Fitting a minibinder to the bacterial protein Mflv_2232

The surface this binder covers on UPF0311 protein Mflv_2232 has two main parts: strands bearing nonpolar side chains among charged ones, and an alanine-rich helix. The binder is a helical protein of 84 residues.

Target sequence: MTLVDIEATPALEHLLDIRIEFEAVQIFDTPVGRRLTYVVRRGRCEGPRIAGDILPGGGDWIVYGTDSVARLDVRVTLRTDDGAYVHVSSTGRVQMDDAAAARFAAGELIRHDQMAAHSSPHFDTDDGRYRWLNAVHTVAINQVSLTEVHYRVFAVR

Starting binder: LLEEFARQFRALTRAMRDLYTMIVRLAYKVRGDPAYVEKIFLNIAKQARLFDPRDREPLRAVALISLRAFRQGRLGEVVRIAES

Structure prediction before any mutation:
Amino acid sequence: MTLVDIEATPALEHLLDIRIEFEAVQIFDTPVGRRLTYVVRRGRCEGPRIAGDILPGGGDWIVYGTDSVARLDVRVTLRTDDGAYVHVSSTGRVQMDDAAAARFAAGELIRHDQMAAHSSPHFDTDDGRYRWLNAVHTVAINQVSLTEVHYRVFAVR
Amino acid sequence: LLEEFARQFRALTRAMRDLYTMIVRLAYKVRGDPAYVEKIFLNIAKQARLFDPRDREPLRAVALISLRAFRQGRLGEVVRIAES
Repeated sequence: MTLVDIEATPALEHLLDIRIEFEAVQIFDTPVGRRLTYVVRRGRCEGPRIAGDILPGGGDWIVYGTDSVARLDVRVTLRTDDGAYVHVSSTGRVQMDDAAAARFAAGELIRHDQMAAHSSPHFDTDDGRYRWLNAVHTVAINQVSLTEVHYRVFAVR
Repeated sequence: LLEEFARQFRALTRAMRDLYTMIVRLAYKVRGDPAYVEKIFLNIAKQARLFDPRDREPLRAVALISLRAFRQGRLGEVVRIAES
């Protein structure tokens, strides 16, 4: 059997927005790079089919490489407004040039078009109202400051 | 001013000293925009509590000393100390 060429281009549909407030950052060196571990205080998810709160206790276990790329590793729990629990995990890549880094250090929100910042959240739940999320693959656009992050998340269709 | 900077800078953890050195280099690079430079140091002082408890006071101190040095035209001297 010979595989055929794929002639399709994936489409994107807005799934939800995730906004997270951080309460602390832990910065230290390891053999695999510099860690910047952000501790989640709280957050909010809102979308056309799901809305809820991001619970405390999650984080982003970032590795910053010598190539100036931050490698994101996010884990949080979403509790929907109607009481379901959804685990969210996400990887991502963020890179800022010197100008964006200066504005970031000055406390500004760095907008999605001022840096290369993308991620891919994944969802796990056993709640019948939201099990459709388990099969959804995503891409997201990130905006970030020292104290908060916004992900605009799109489902791949 | 600079003697106190050096004392407080040495009190930072190694990772924070490296990060702060990067920050003062960026601030020096953008020194033609004094509003941004002042925002950088004021924000670091304001946000120091986000970091390790051992770094909080020294980080706040080095940020405020760097701001004073910048206002006196001496930010380059701060950079030199951080790099040494």

The binder's second helix reaches from target I27 and R34 on the strands to target D98 on the helix, and its third helix also touches both parts. Each round makes replacements in the running best and is compared with it. All structures and changes in binding described here are computed, not measured.

1. Q: What does L19M, in the binder's second helix, do? A: It comes out ahead in the prediction and becomes the running best. Leucine only grazes target I27 and R34, whereas methionine rests against target A105. Its longer, flexible side chain may reach the target more easily while keeping the position nonpolar.

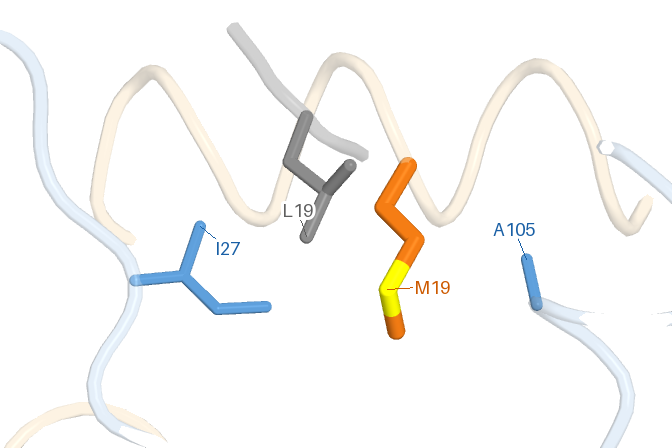
L19M is shown with the old side chain in gray, the new one in orange, and target I27 and A105 in blue. Each close-up shows one of several predicted models, with close polar atoms joined by dashes; the discussion ignores those that don't recur across predictions.

2. Q: How does I40Y, in the third helix, fare? A: Computed binding goes down sharply, so isoleucine stays. Both side chains touch target A106, and binder M19 even gains contact with target I27, so the contacts do not explain the drop. The bulky tyrosine ring may fit poorly against the target helix.

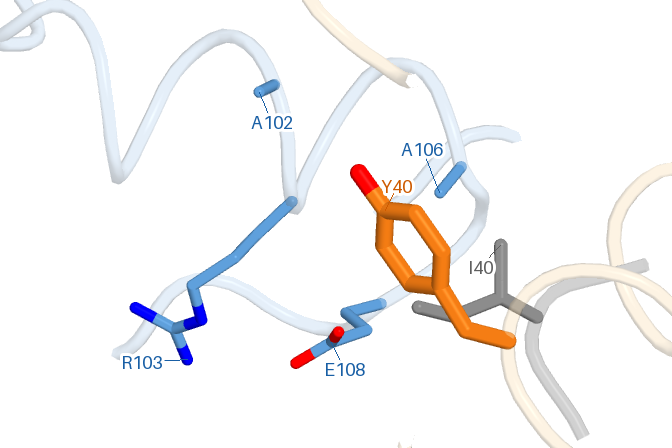
I40Y is shown beside target A102, R103, A106 and E108.

3. Q: What follows from D18A/I23Q, both in the second helix? A: The pair is predicted to bind far more weakly and is dropped. Alanine cannot keep the salt bridge from binder D18 to target R34. Binder I23 lies against target A105 and A106, while polar glutamine merely brushes A105. The whole binder also shifts, and either replacement could be responsible.

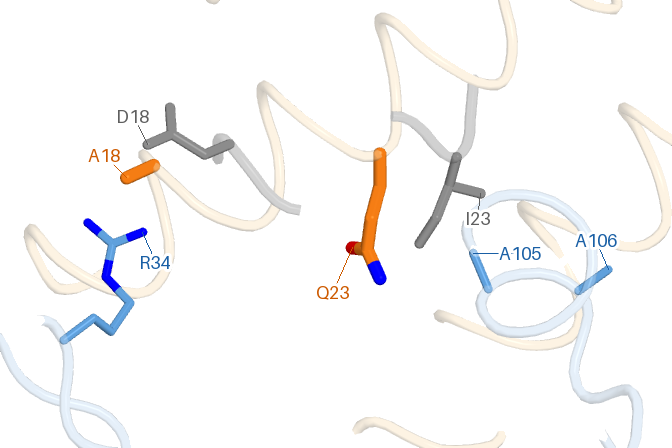
D18A/I23Q is shown with target R34, A105 and A106.

4. Q: Does Y36K, in the third helix, make a difference? A: Computed binding is about level, and the running best is unchanged. Tyrosine touches and hydrogen-bonds to target R103 and E108, while lysine finds no lasting partner. This suggests that tyrosine's interactions bring little net benefit.

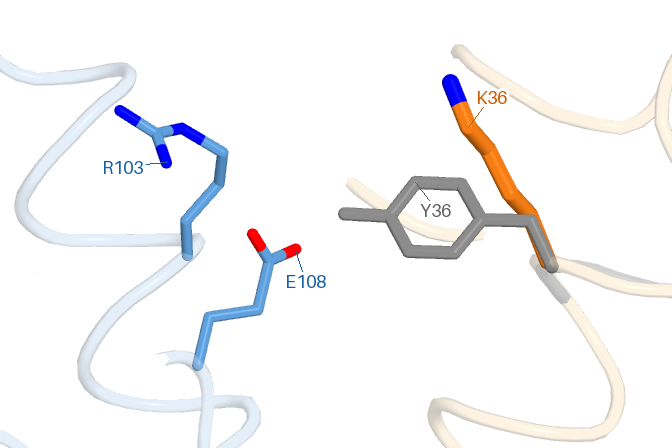
Y36K appears next to target R103 and E108.

5. Q: What happens with L50N, at the end of the third helix? A: It comes out behind in the prediction and is set aside. The backbone hydrogen bond to target V25 survives, but leucine's contacts with target E23 and L146 disappear. Small, polar asparagine probably covers this patch less well.

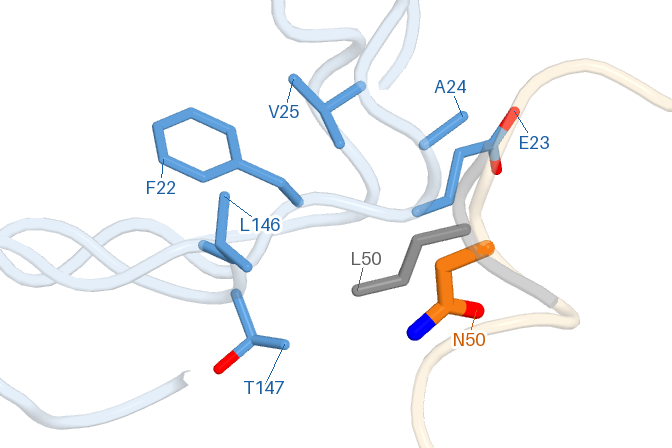
L50N is shown among target residues including E23, V25 and L146.

6. Q: How does I23E/I40V, spanning the second and third helices, compare? A: It falls far behind in the prediction and is not kept. Beforehand, binder I23 touches target A105 and A106, and binder I40 touches A106 too. The variant cannot be placed reliably, so its contacts are unknown. A charge facing alanines may be costly, but its effect cannot be separated from that of the shorter valine.

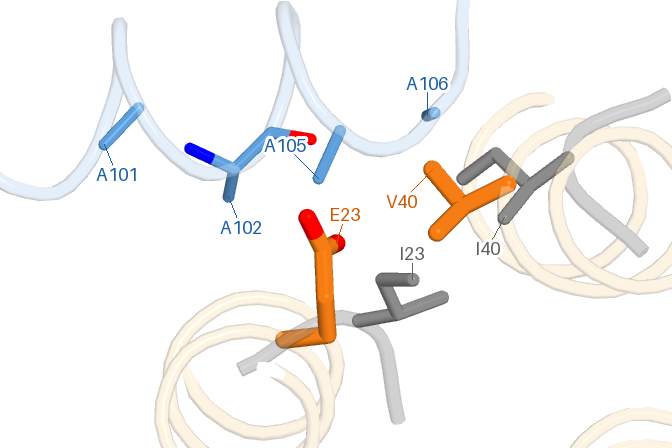
I23E/I40V is shown with target A101, A102, A105 and A106.

7. Q: What about D18I/L26K, in the second helix? A: Predicted binding is much weaker, and the running best stands. The pair removes both the acid that bridges to target R34 and the leucine lying against target A102 and R103. No dependable bound arrangement emerges, so it is unclear which loss matters more.

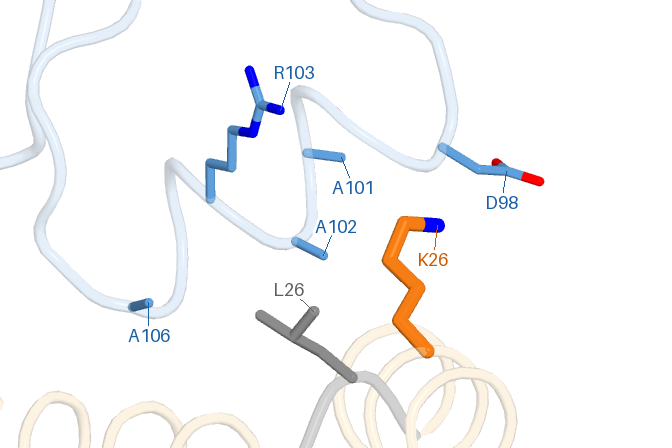
L26K is shown near target D98, A101, A102, R103 and A106.

8. Q: Where does L50W, in the third helix, leave the design? A: Computed binding goes down, so leucine remains. Tryptophan keeps the backbone bond to target V25 and touches target F22, E23, A24 and T147, but loses target L146. Asparagine also loses that contact, suggesting that leucine's fit there matters more than broad coverage.

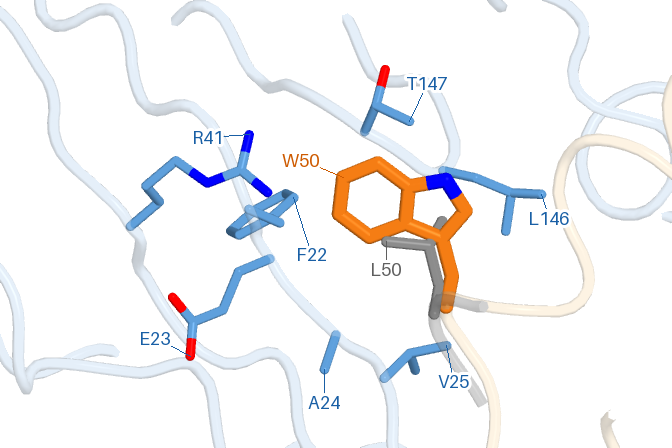
L50W appears with target residues including F22, E23, A24, V25, L146 and T147.

9. Q: What is the effect of L26P, in the second helix? A: The variant is predicted to bind more weakly and is discarded. Leucine's contacts with target A102 and R103 vanish, and proline makes no stable ones of its own. Lacking a backbone amide hydrogen, proline may also distort the binder helix.

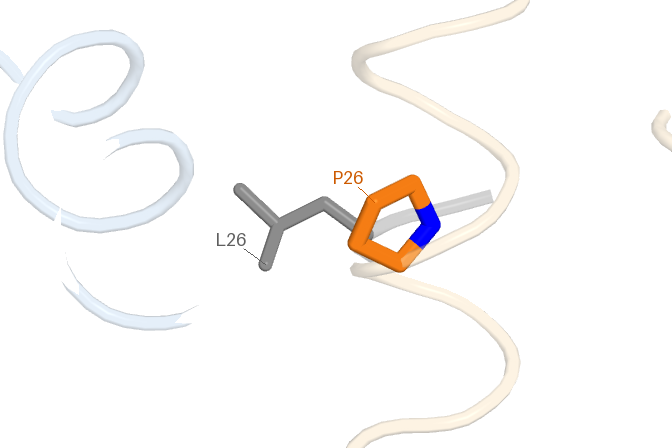
L26P is shown with the old binder laid onto the new pose and no target residue near enough to draw.

10. Q: How does the design respond to Y36L, in the third helix? A: Computed binding goes up greatly, giving a new running best. Leucine keeps contact with target R103 while giving up tyrosine's hydrogen bonds to R103 and E108, and contacts elsewhere rearrange. Lysine also sheds those bonds but brings no gain, so the benefit plausibly comes from a compact nonpolar side chain that still meets the target helix.

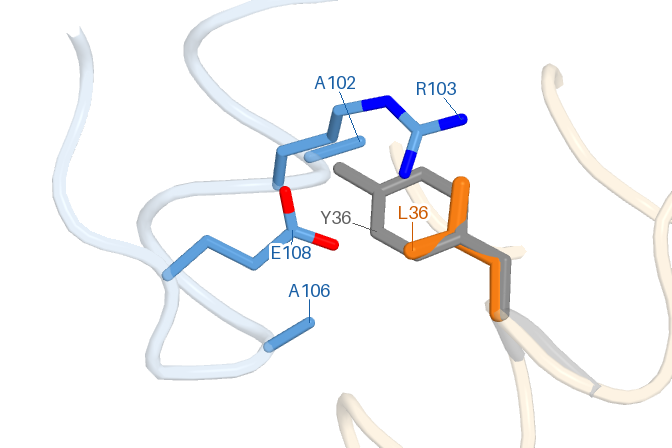
Y36L is shown by target A102, R103, A106 and E108, with the old binder laid onto the new pose.

11. Q: What comes of K39F/I40V, neighbors in the third helix? A: The pair comes out behind in the prediction and is not carried forward. Phenylalanine touches target A106, as lysine does. Valine keeps isoleucine's contacts with target A105 and A106 but no longer reaches A102. That lost reach may matter, though the aromatic replacement could also contribute.

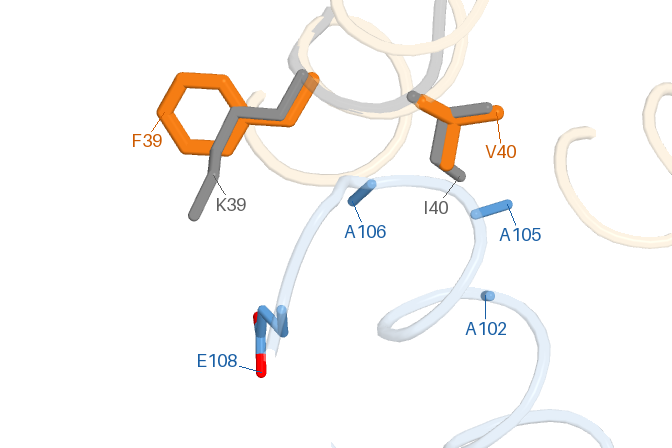
K39F/I40V appears beside target A102, A105, A106 and E108.

12. Q: How does M22L/L36Y, in the second and third helices, turn out? A: Computed binding drops steeply, and neither replacement is kept. Leucine at 22 loses methionine's contact with target Y64. Tyrosine again hydrogen-bonds to target R103 and E108, while binder I40 loses target A102 and A105. Undoing the gain of round 10 probably explains much of this, although M22L is not tested alone.

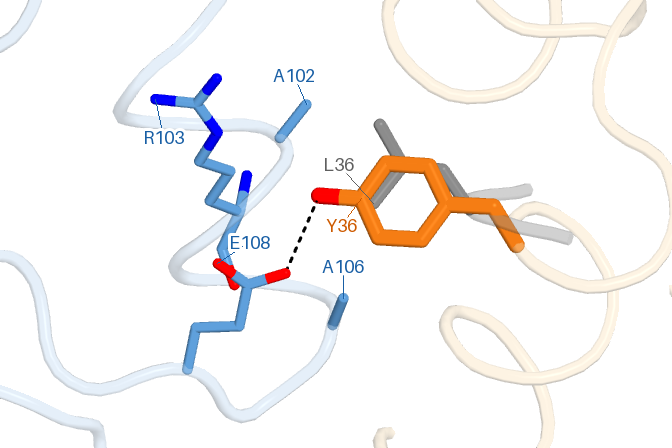
L36Y is shown with target A102, R103, A106 and E108.

13. Q: What does M22Y, in the second helix, change? A: The prediction is roughly a tie, and methionine stays. Tyrosine gives up the contact with target Y64 and only skims target D98 and A101. Contact with Y64 therefore seems dispensable.

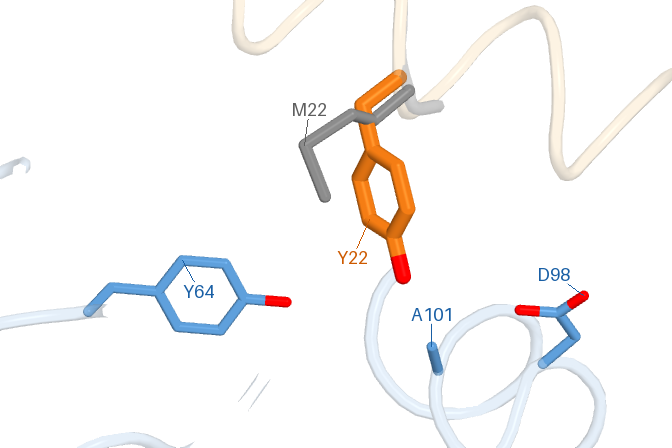
M22Y appears near target Y64, D98 and A101.

14. Q: How does F9H/A11G, in the first helix, fare? A: The pair is predicted to bind more tightly and becomes the running best. Neither position holds a contact with the target before or after, although binder L26 and L36 both gain contact with target A102. The effect seems indirect, and neither replacement can be credited alone.

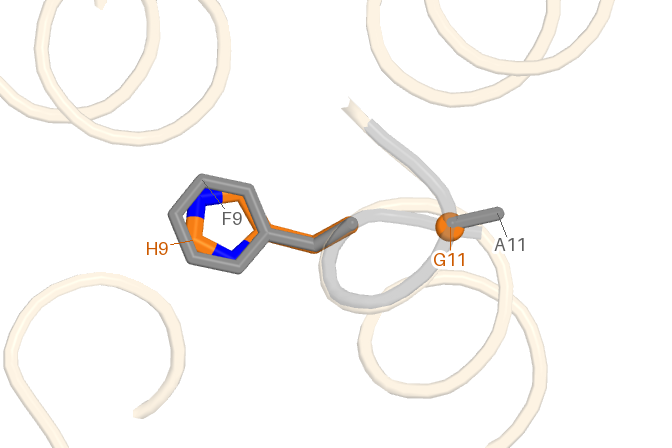
F9H/A11G is shown with no target residue close enough to draw.

15. Q: What happens with V30H, in the second helix? A: Computed binding stays about the same, so valine is retained. Both side chains rest against target A102, suggesting that this position has room for a larger, more polar residue.

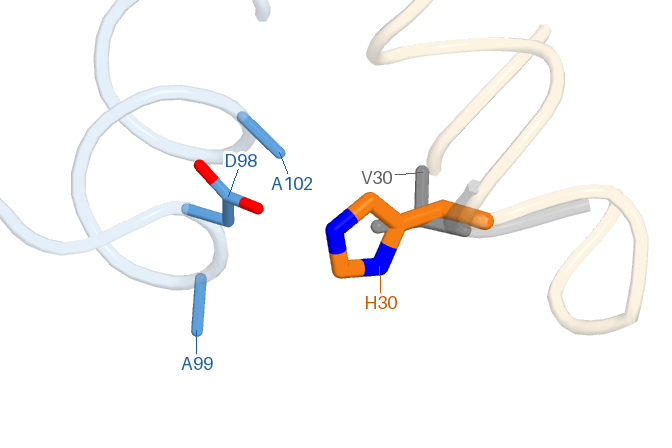
V30H is shown beside target D98, A99 and A102.

The best design overall carries F9H/A11G/L19M/Y36L. It is predicted to bind far more tightly than the start, with a confidently modelled interface.

Final binder: LLEEFARQHRGLTRAMRDMYTMIVRLAYKVRGDPALVEKIFLNIAKQARLFDPRDREPLRAVALISLRAFRQGRLGEVVRIAES

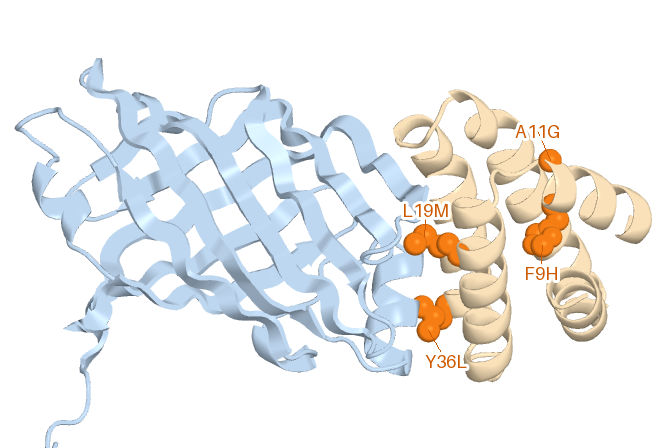
The whole final complex shows the target in pale blue, the binder in pale orange, and side chains differing from the start as orange spheres.

Against the target helix, the predictions favor medium-sized nonpolar side chains: binder L26 on target D98, A101 and A102, binder L36 on target A102 and R103, and binder I40 on target A102, A105 and A106. Binder K29 adds a salt bridge to target D98, and binder N43 hydrogen-bonds to the backbone of target A105, though neither is varied here.

On the strands, the favored design places binder A15, M19 and F51 against target I27. Binder L50 touches target L146 and bonds through its backbone to target V25. Binder D18, bridging to target R34, and binder I23 seem worth keeping, though both are changed only in pairs. Binder positions 22 and 30 allow some variation. The predictions argue against tyrosine at binder positions 36 and 40, proline at 26, and asparagine or tryptophan at 50, and less certainly against polar or charged side chains at 23 and 26.